# Design review: a minibinder for hydrogenase maturation protease

The target is hydrogenase maturation protease.

Target sequence: MLIESFLHSLGQPWRRTGADAWGLTLPEVAGWPLDVGLAVRGPAPALLRIQAPVCEPGLLDAADLLHRGRRLVLVRFTTTRAGEVWLQGELPWPVPDPLLLDVALSTLVTAAEDARRLAAVARSGRPLPK

Starting binder sequence: DDDDEPFLNRFLISFAFLSEEDAKEFLKLVAEAAPSEDLEELKKLLEEAIKNPEALEKIFKFFKKNGKGEEFKKLAKDFLREVRQ

This is the structural model for those sequences.
């Protein structure tokens, strides 16, 4: 299968998590592991969802994340109801070109790294009241 | 939207990386914590989960239906911390 060949080529640990679902762990993204889930969603036309948790609530400003999202392709920042920050996106399934997988994953990892570095700064100091 | 999908995403990835021995230990703890209803169906799902982590989603939904969704999440998080740290 094309996606498993792609995952294998990364040289990083990955596992199946379901019939059309996979988990990939990148060991050090701005200080700790990034767990990336890939799963086929929906009836036809199906999509491959790629998503990963970035950081805990209360560290990053939502308006800033929306603005930073303007530079991203294929993926976007989201939050859970509890305020946990995630990156997620979707690709057509089956994926027509493995380059799309590479671009989506690279974009997600870079954005997660940048956001985690901002979160680390926030964790070390408090924003002043406005 | 529902915080269950983010929990399941993380948990299924972590569980998929467990050794068979650790996976069986977790599933034993789940069986001990289970609501007392429909245990035969739960046993089948636990056996399936060794091979197919996707069955854990059904097990989580079983706990949630019985008002133990947060207990399942805590059990999962505590176990993974102890074993995979």
């Amino acid at each position: 299968m094309l996606i498993e060949s792609f995952l294998h080529s990364l040289g990083q640990p990955w596992r199946r998590t379901g019939a059309d679902a996979w988990g990939l762990t990148l060991p050090e993204v701005a200080g700790w592991p990034l767990d990336v889930g890939l799963a086929v969603r929906g009836p036809a036309p199906a999509l491959l969802r790629i998503q990963a948790p970035v950081c805990e609530p209360g560290l990053l400003d939502a308006a800033d994340l929306l603005h930073r999202g303007r530079r991203l392709v294929l993926v976007r920042f989201t939050t859970t109801r509890a305020g946990e920050v995630w990156l997620q996106g979707e690709l057509p399934w089956p994926v027509p070109d493995p380059l799309l997988l590479d671009v989506a994953l690279s974009t997600l990892v870079t954005a997660a790294e940048d956001a985690r570095r901002l979160a680390a700064v926030a964790r070390s100091g408090r924003p002043l009241p406005k | 939207d529902d915080d269950d999908e983010p929990f399941l995403n993380r948990f299924l990835i972590s569980f998929a990386f467990l050794s068979e021995e650790d996976a069986k230990e977790f599933l034993k703890l789940v069986a001990e914590a289970a609501p007392s209803e429909d245990l035969e169906e739960l046993k089948k799902l636990l056996e399936e989960a060794i091979k197919n982590p996707e069955a854990l989603e059904k097990i989580f939904k079983f706990f949630k239906k019985n008002g133990k969704g947060e207990e399942f999440k805590k059990l999962a998080k505590d176990f993974l911390r102890e074993v995979r740290q």

All structures and binding outcomes here are computed predictions, and none comes from an assay.

## 1. Glutamate in place of Asn52

Glutamate in place of the binder's Asn52 leaves predicted affinity about the same. Neither residue makes a lasting target contact from this loop, which probably explains the indifference. The starting design is kept.

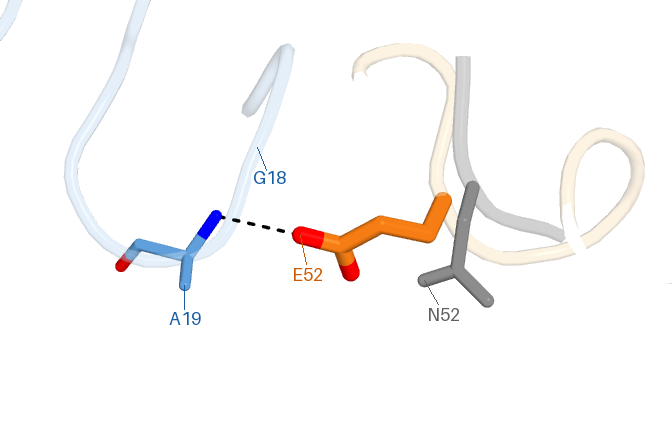
Glutamate (orange) in place of binder Asn52 (gray), with target Gly18 and Ala19 in blue. Here and below, any dashes link polar atoms that lie close in one sampled model; the text follows the consensus of the predictions, so the two can differ.

## 2. Leucines in place of Glu5 and Pro6

Leucines in place of binder Glu5 and Pro6 are predicted to weaken binding greatly. From the first helix, Glu5 forms salt bridges with target Arg41 and Arg49 and a hydrogen bond with Gln51, while binder Pro6 rests against target Thr80 and Trp86. The variant cannot be placed reliably. Losing the charge pairing is a plausible cause, but the two swaps cannot be separated.

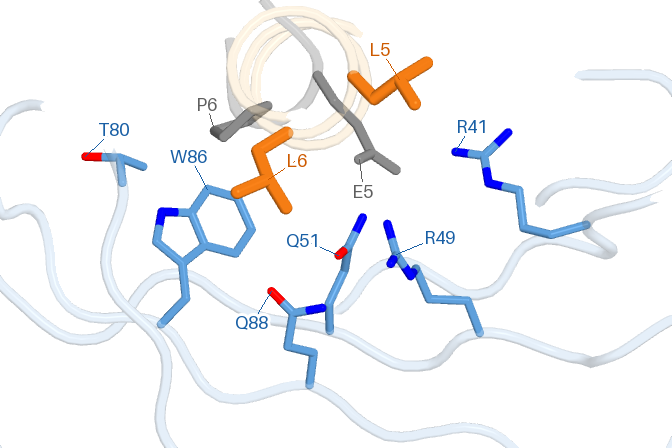
Leucines in place of binder Glu5 and Pro6, with target Arg41, Arg49, Gln51, Thr80 and Trp86.

## 3. Arginine in place of Glu5

With arginine in place of binder Glu5, predicted affinity falls sharply. No dependable binding geometry emerges. The swap would point a positive charge at target Arg41 and Arg49, probably turning attraction into repulsion.

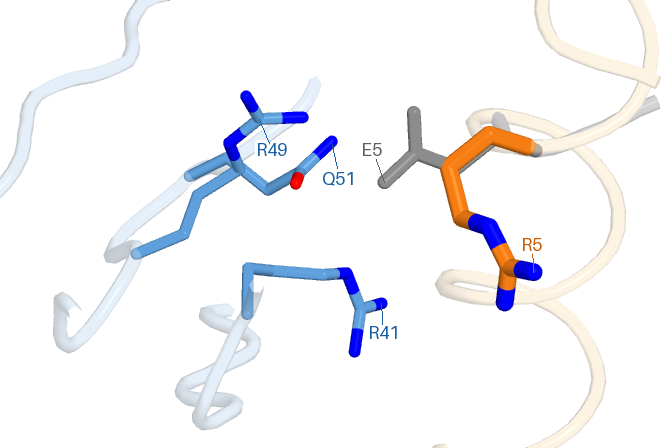
Arginine in place of binder Glu5, with target Arg41, Arg49 and Gln51.

## 4. Methionine in place of Glu54

Methionine in place of Glu54, in the binder's fourth helix, is expected to reduce affinity. The glutamate lies against target Gly18 and hydrogen-bonds to the backbones of Thr17 and Ala19. Methionine keeps only the Gly18 contact. A salt bridge appears between binder Arg84 and target Asp35, but apparently does not offset the lost hydrogen bonds.

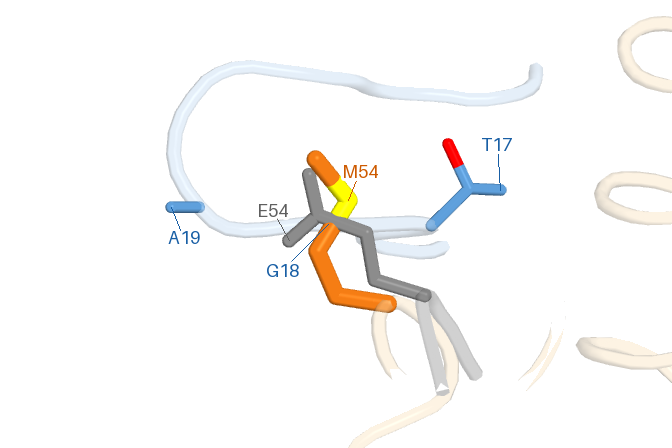
Methionine in place of binder Glu54, with target Thr17, Gly18 and Ala19.

## 5. Glycine in place of Asn9, threonine in place of Pro53

The design with glycine in place of binder Asn9 and threonine in place of binder Pro53 is expected to be a much weaker binder. Asn9 sits against target Gln51 and Trp86, whereas the proline only grazes target Arg16 and Thr17. The new contacts are uncertain. Glycine removes packing surface and may loosen the helix, though either swap could contribute.

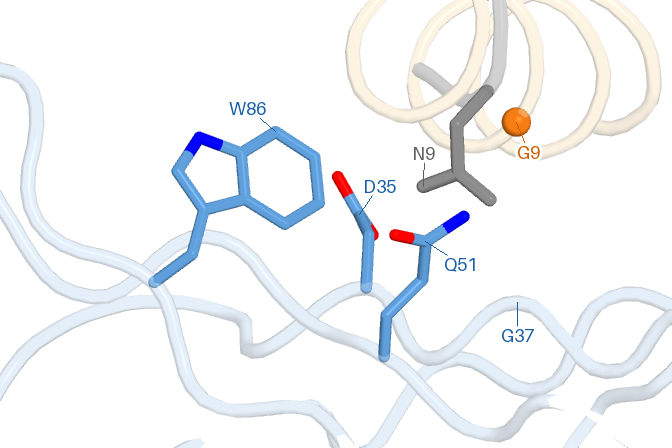
Glycine in place of binder Asn9, with target Asp35, Gly37, Gln51 and Trp86.

## 6. Methionine in place of Asp1

Predicted affinity falls with methionine in place of binder Asp1. The aspartate only brushes target Arg81, and the variant's position on the target is unresolved, so the contacts do not explain the loss.

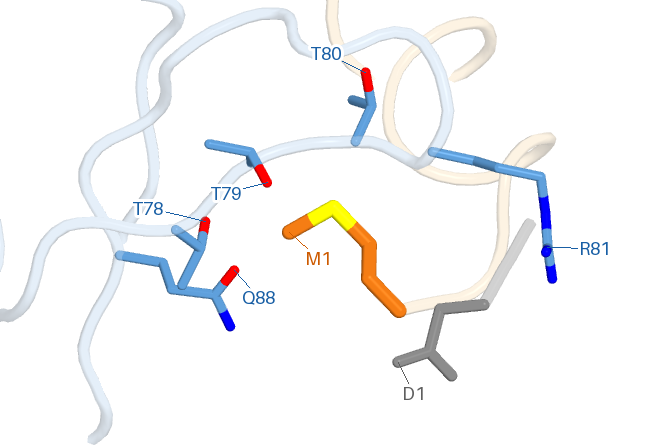
Methionine in place of binder Asp1, with target Thr78, Thr79, Thr80, Arg81 and Gln88.

## 7. Phenylalanine in place of Arg10, alanine in place of Leu12

Phenylalanine in place of binder Arg10, together with alanine in place of Leu12, is predicted to weaken binding. Arg10 leans on the target's Pro53 and forms a salt bridge with its Glu84, while binder Leu12 hardly reaches target Thr17. The variant has no trustworthy placement. Phenylalanine cannot supply the salt bridge, a likely cost that this pair does not isolate.

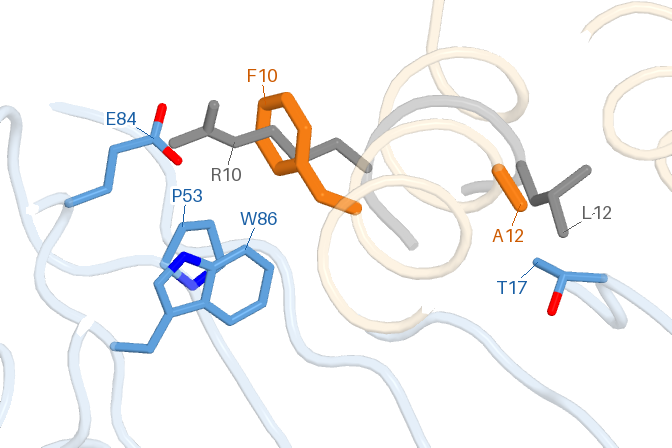
Phenylalanine and alanine in place of binder Arg10 and Leu12, with target Thr17, Pro53, Glu84 and Trp86.

## 8. Asparagine in place of Asp1, arginine in place of Glu5

Asparagine in place of binder Asp1 and arginine in place of Glu5 are expected to reduce affinity greatly. The resulting complex is too uncertain to read. Reversing the charge opposite target Arg41 and Arg49 is very costly by itself in design 3, so little can be concluded about the asparagine.

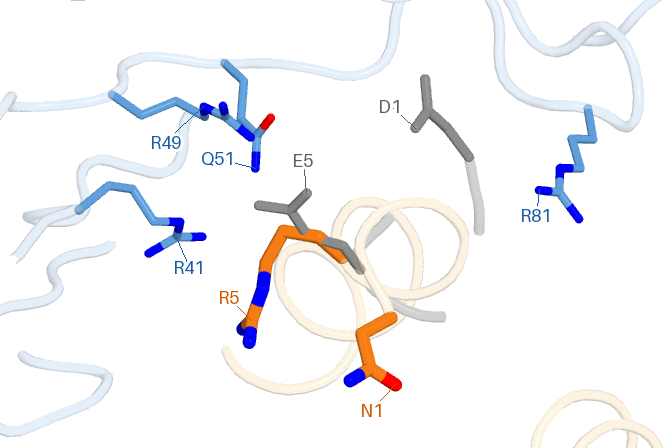
Asparagine and arginine in place of binder Asp1 and Glu5, with target Arg41, Arg49, Gln51 and Arg81.

## 9. Tyrosine in place of Asp3

Tyrosine in place of binder Asp3 makes predicted affinity fall steeply. The aspartate nestles against target Thr80 and Arg81 and hydrogen-bonds to the backbone of Arg81 and Ala82. The variant finds no clear binding mode. A short carboxylate suits the backbone of a loop, and a bulky ring probably cannot reproduce that fit.

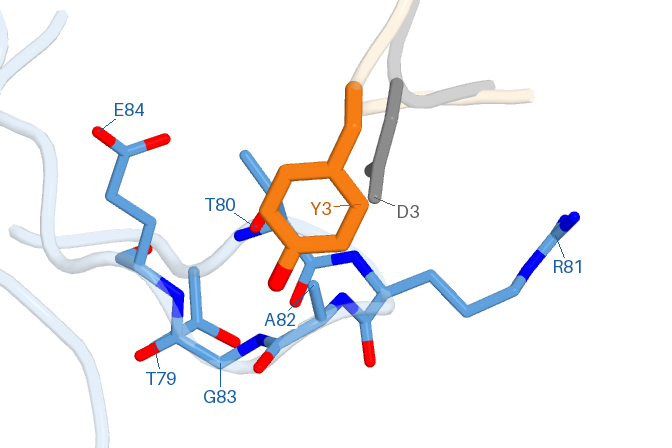
Tyrosine in place of binder Asp3, overlaid on the earlier design's pose, with target Thr80, Arg81 and Ala82.

## 10. Methionine in place of Pro6

Methionine in place of binder Pro6 is expected to give a weaker binder. Proline fits against target Thr80 and Trp86, while methionine's contacts cannot be assigned with confidence. The compact, rigid ring may suit both this surface and the beginning of the helix better than a flexible chain.

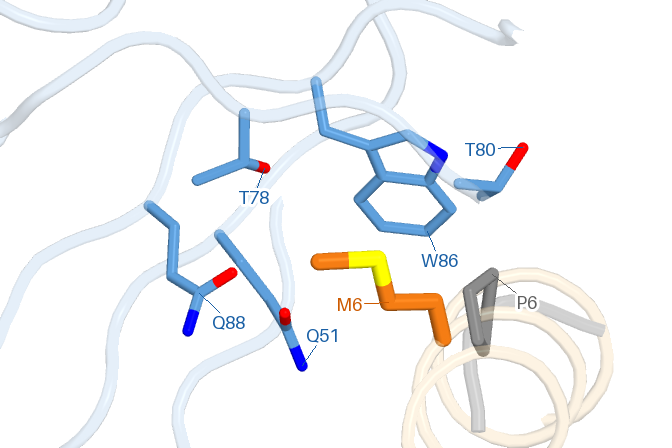
Methionine in place of binder Pro6, with target Gln51, Thr80 and Trp86.

## 11. Asparagine in place of Arg10, threonine in place of Pro53

Binding is predicted to weaken greatly with asparagine in place of binder Arg10 and threonine in place of binder Pro53. No reliable arrangement results. Short, neutral asparagine cannot replace the salt bridge to target Glu84. However, the threonine also appears in design 5 and may share responsibility for both losses.

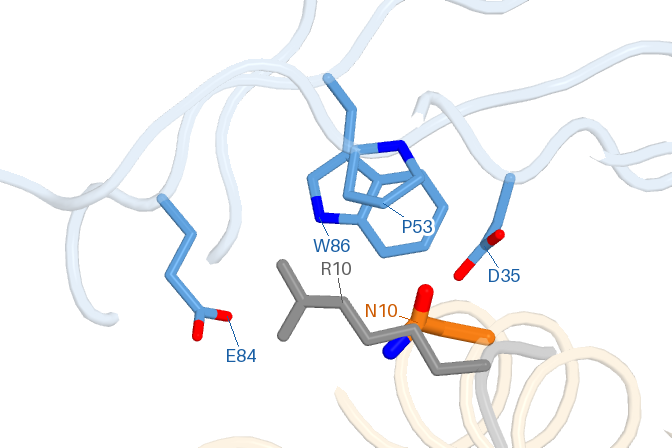
Asparagine in place of binder Arg10, with target Asp35, Pro53, Glu84 and Trp86.

## 12. Isoleucine in place of Asn9, tryptophan in place of Ala16

Isoleucine in place of binder Asn9 and tryptophan in place of Ala16 are expected to reduce affinity. The asparagine meets target Gln51 and Trp86, and the alanine meets target Arg15. Either larger side chain might crowd its site, but the variant's placement is too doubtful to tell. The starting sequence remains the best design so far.

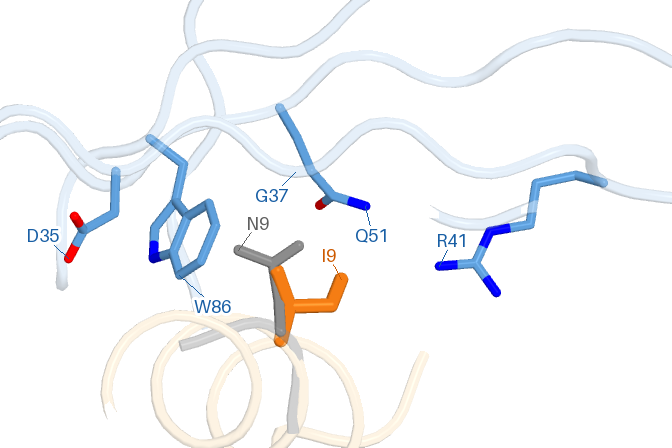
Isoleucine in place of binder Asn9, with target Gly37, Gln51 and Trp86.

## 13. Glutamine in place of Ser14

Glutamine in place of binder Ser14 is predicted to strengthen binding. Serine has no consistent target contact, whereas glutamine hydrogen-bonds to target Asp35. Its extra length probably brings an amide donor within reach of the carboxylate. The swap is carried forward.

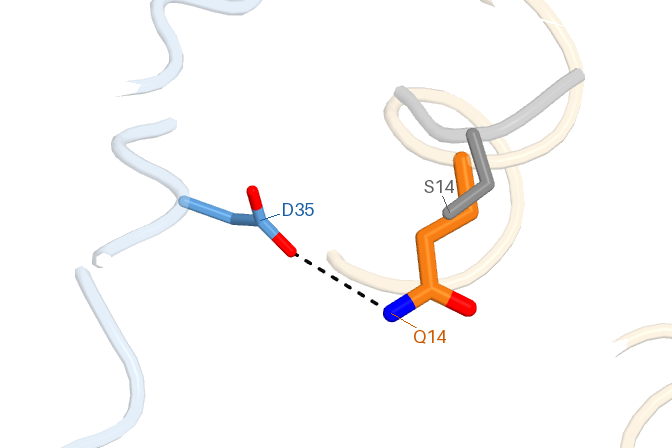
Glutamine in place of binder Ser14, with target Asp35.

## 14. Valine in place of Asn9

With valine in place of binder Asn9, predicted affinity rises above that of the best design so far. Both residues touch target Gln51 and Trp86, so the gain may come from a compact nonpolar group fitting the indole ring better. The loss in design 12 could then reflect isoleucine's extra bulk or the accompanying tryptophan. Val9 is kept alongside Gln14.

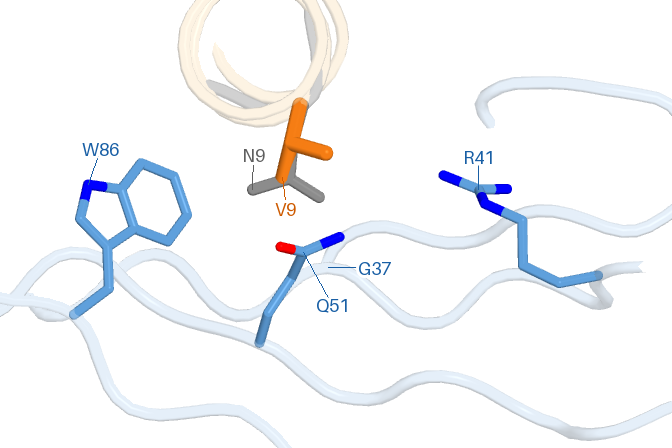
Valine in place of binder Asn9, with target Gly37, Arg41, Gln51 and Trp86.

## 15. Histidine in place of Phe17

Histidine in place of binder Phe17 is expected to reduce affinity severely. In the best design so far, the phenyl ring covers target Pro13, Trp14, Arg15 and Thr25. The variant cannot be positioned with confidence. A smaller, more polar ring probably serves this broad packing site poorly, and Phe17 stays.

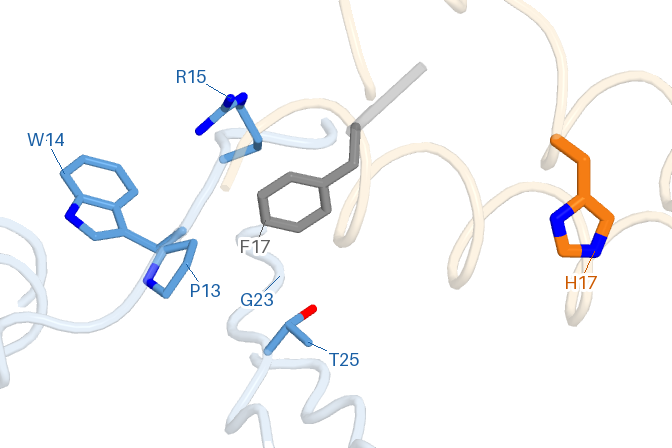
Histidine in place of binder Phe17, overlaid on the earlier design's pose, with target Pro13, Trp14, Arg15 and Thr25.

## 16. Valine in place of Ile13, glutamate in place of Lys51

Valine in place of binder Ile13 and glutamate in place of Lys51 are expected to enhance affinity. Valine keeps isoleucine's contacts with target Gly23 and Asp35 but gives up Val36, and binder position 51 has no stable target contact before or after. Elsewhere, binder Phe17 gains target Leu24, and binder Glu54 loses its backbone hydrogen bond to target Thr17.

The smaller valine may let the helix settle differently, or the charge change may act at a distance. Neither swap can be credited alone, and both are carried forward.

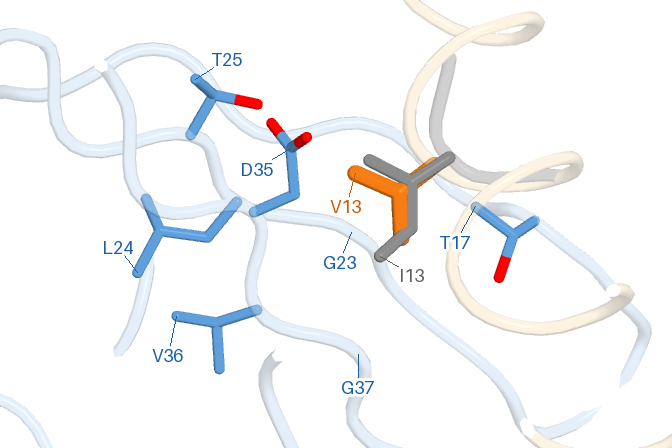
Valine in place of binder Ile13, with target Gly23, Leu24, Asp35 and Val36.

## 17. Methionine in place of Pro6, serine in place of Glu54

Predicted affinity falls far below that of the best design so far with methionine in place of binder Pro6 and serine in place of Glu54. Methionine retains the contacts with target Thr80 and Trp86. Serine makes a backbone hydrogen bond to target Thr17 but loses glutamate's hydrogen bond and packing with Ala19. Binder Asp2 also loses its salt bridge to target Arg81, and binder Pro53 leaves target Thr17. Both regions seem disturbed, with each swap's share unknown, and neither swap is kept.

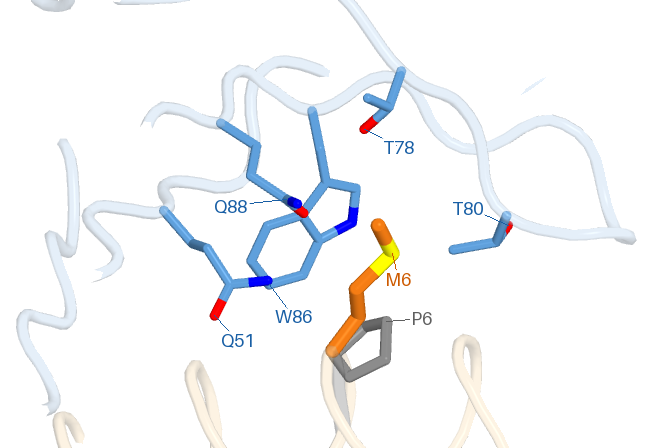
Methionine in place of binder Pro6, with target Thr78, Thr80, Trp86 and Gln88.

## The resulting design

The best design overall is design 16, which is expected to be a much stronger binder than the start and has a confidently modelled interface. It carries valine in place of Asn9, valine in place of Ile13, glutamine in place of Ser14 and glutamate in place of Lys51.

Final binder sequence: DDDDEPFLVRFLVQFAFLSEEDAKEFLKLVAEAAPSEDLEELKKLLEEAIENPEALEKIFKFFKKNGKGEEFKKLAKDFLREVRQ

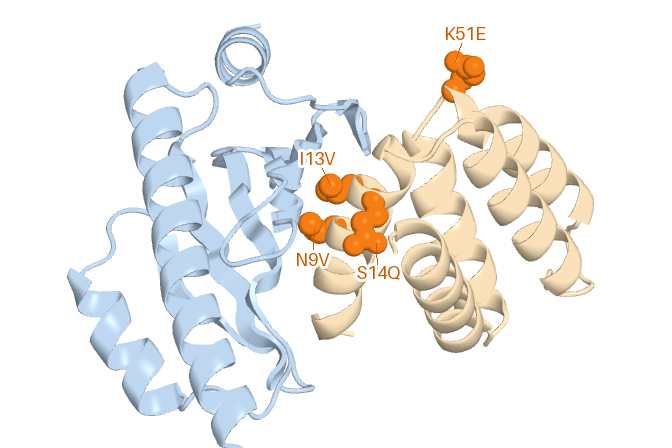
The whole final complex, with the target pale blue, the binder pale orange and side chains that differ from the start as orange spheres.

## What this target wants from a binder

The predictions favor an interface carried mainly by the binder's first helix, with an acidic beginning. Binder Asp2 pairs with target Arg81, binder Asp3 holds that residue's backbone, and binder Glu5 bridges target Arg41 and Arg49. Binder Asp1 is also preferred to methionine, for unclear reasons.

Along the helix, they favor compact side chains at the packing sites: binder Pro6 and Val9 against target Trp86, and possibly binder Val13 over target Gly23. Longer polar residues reach the target's acids, with binder Gln14 meeting Asp35 and binder Arg10 meeting Glu84, although the evidence for Arg10 comes only from paired swaps. Binder Phe17 supplies a nonpolar ring for target Pro13, Trp14 and Arg15. On the fourth helix, Glu54's hydrogen bond to target Ala19 appears more valuable than a backbone bond to target Thr17.

The predictions disfavor a positive charge at binder position 5, a bulky ring at 3, a long flexible chain at 6, a more polar ring at 17 and swaps at 54 that give up target Ala19.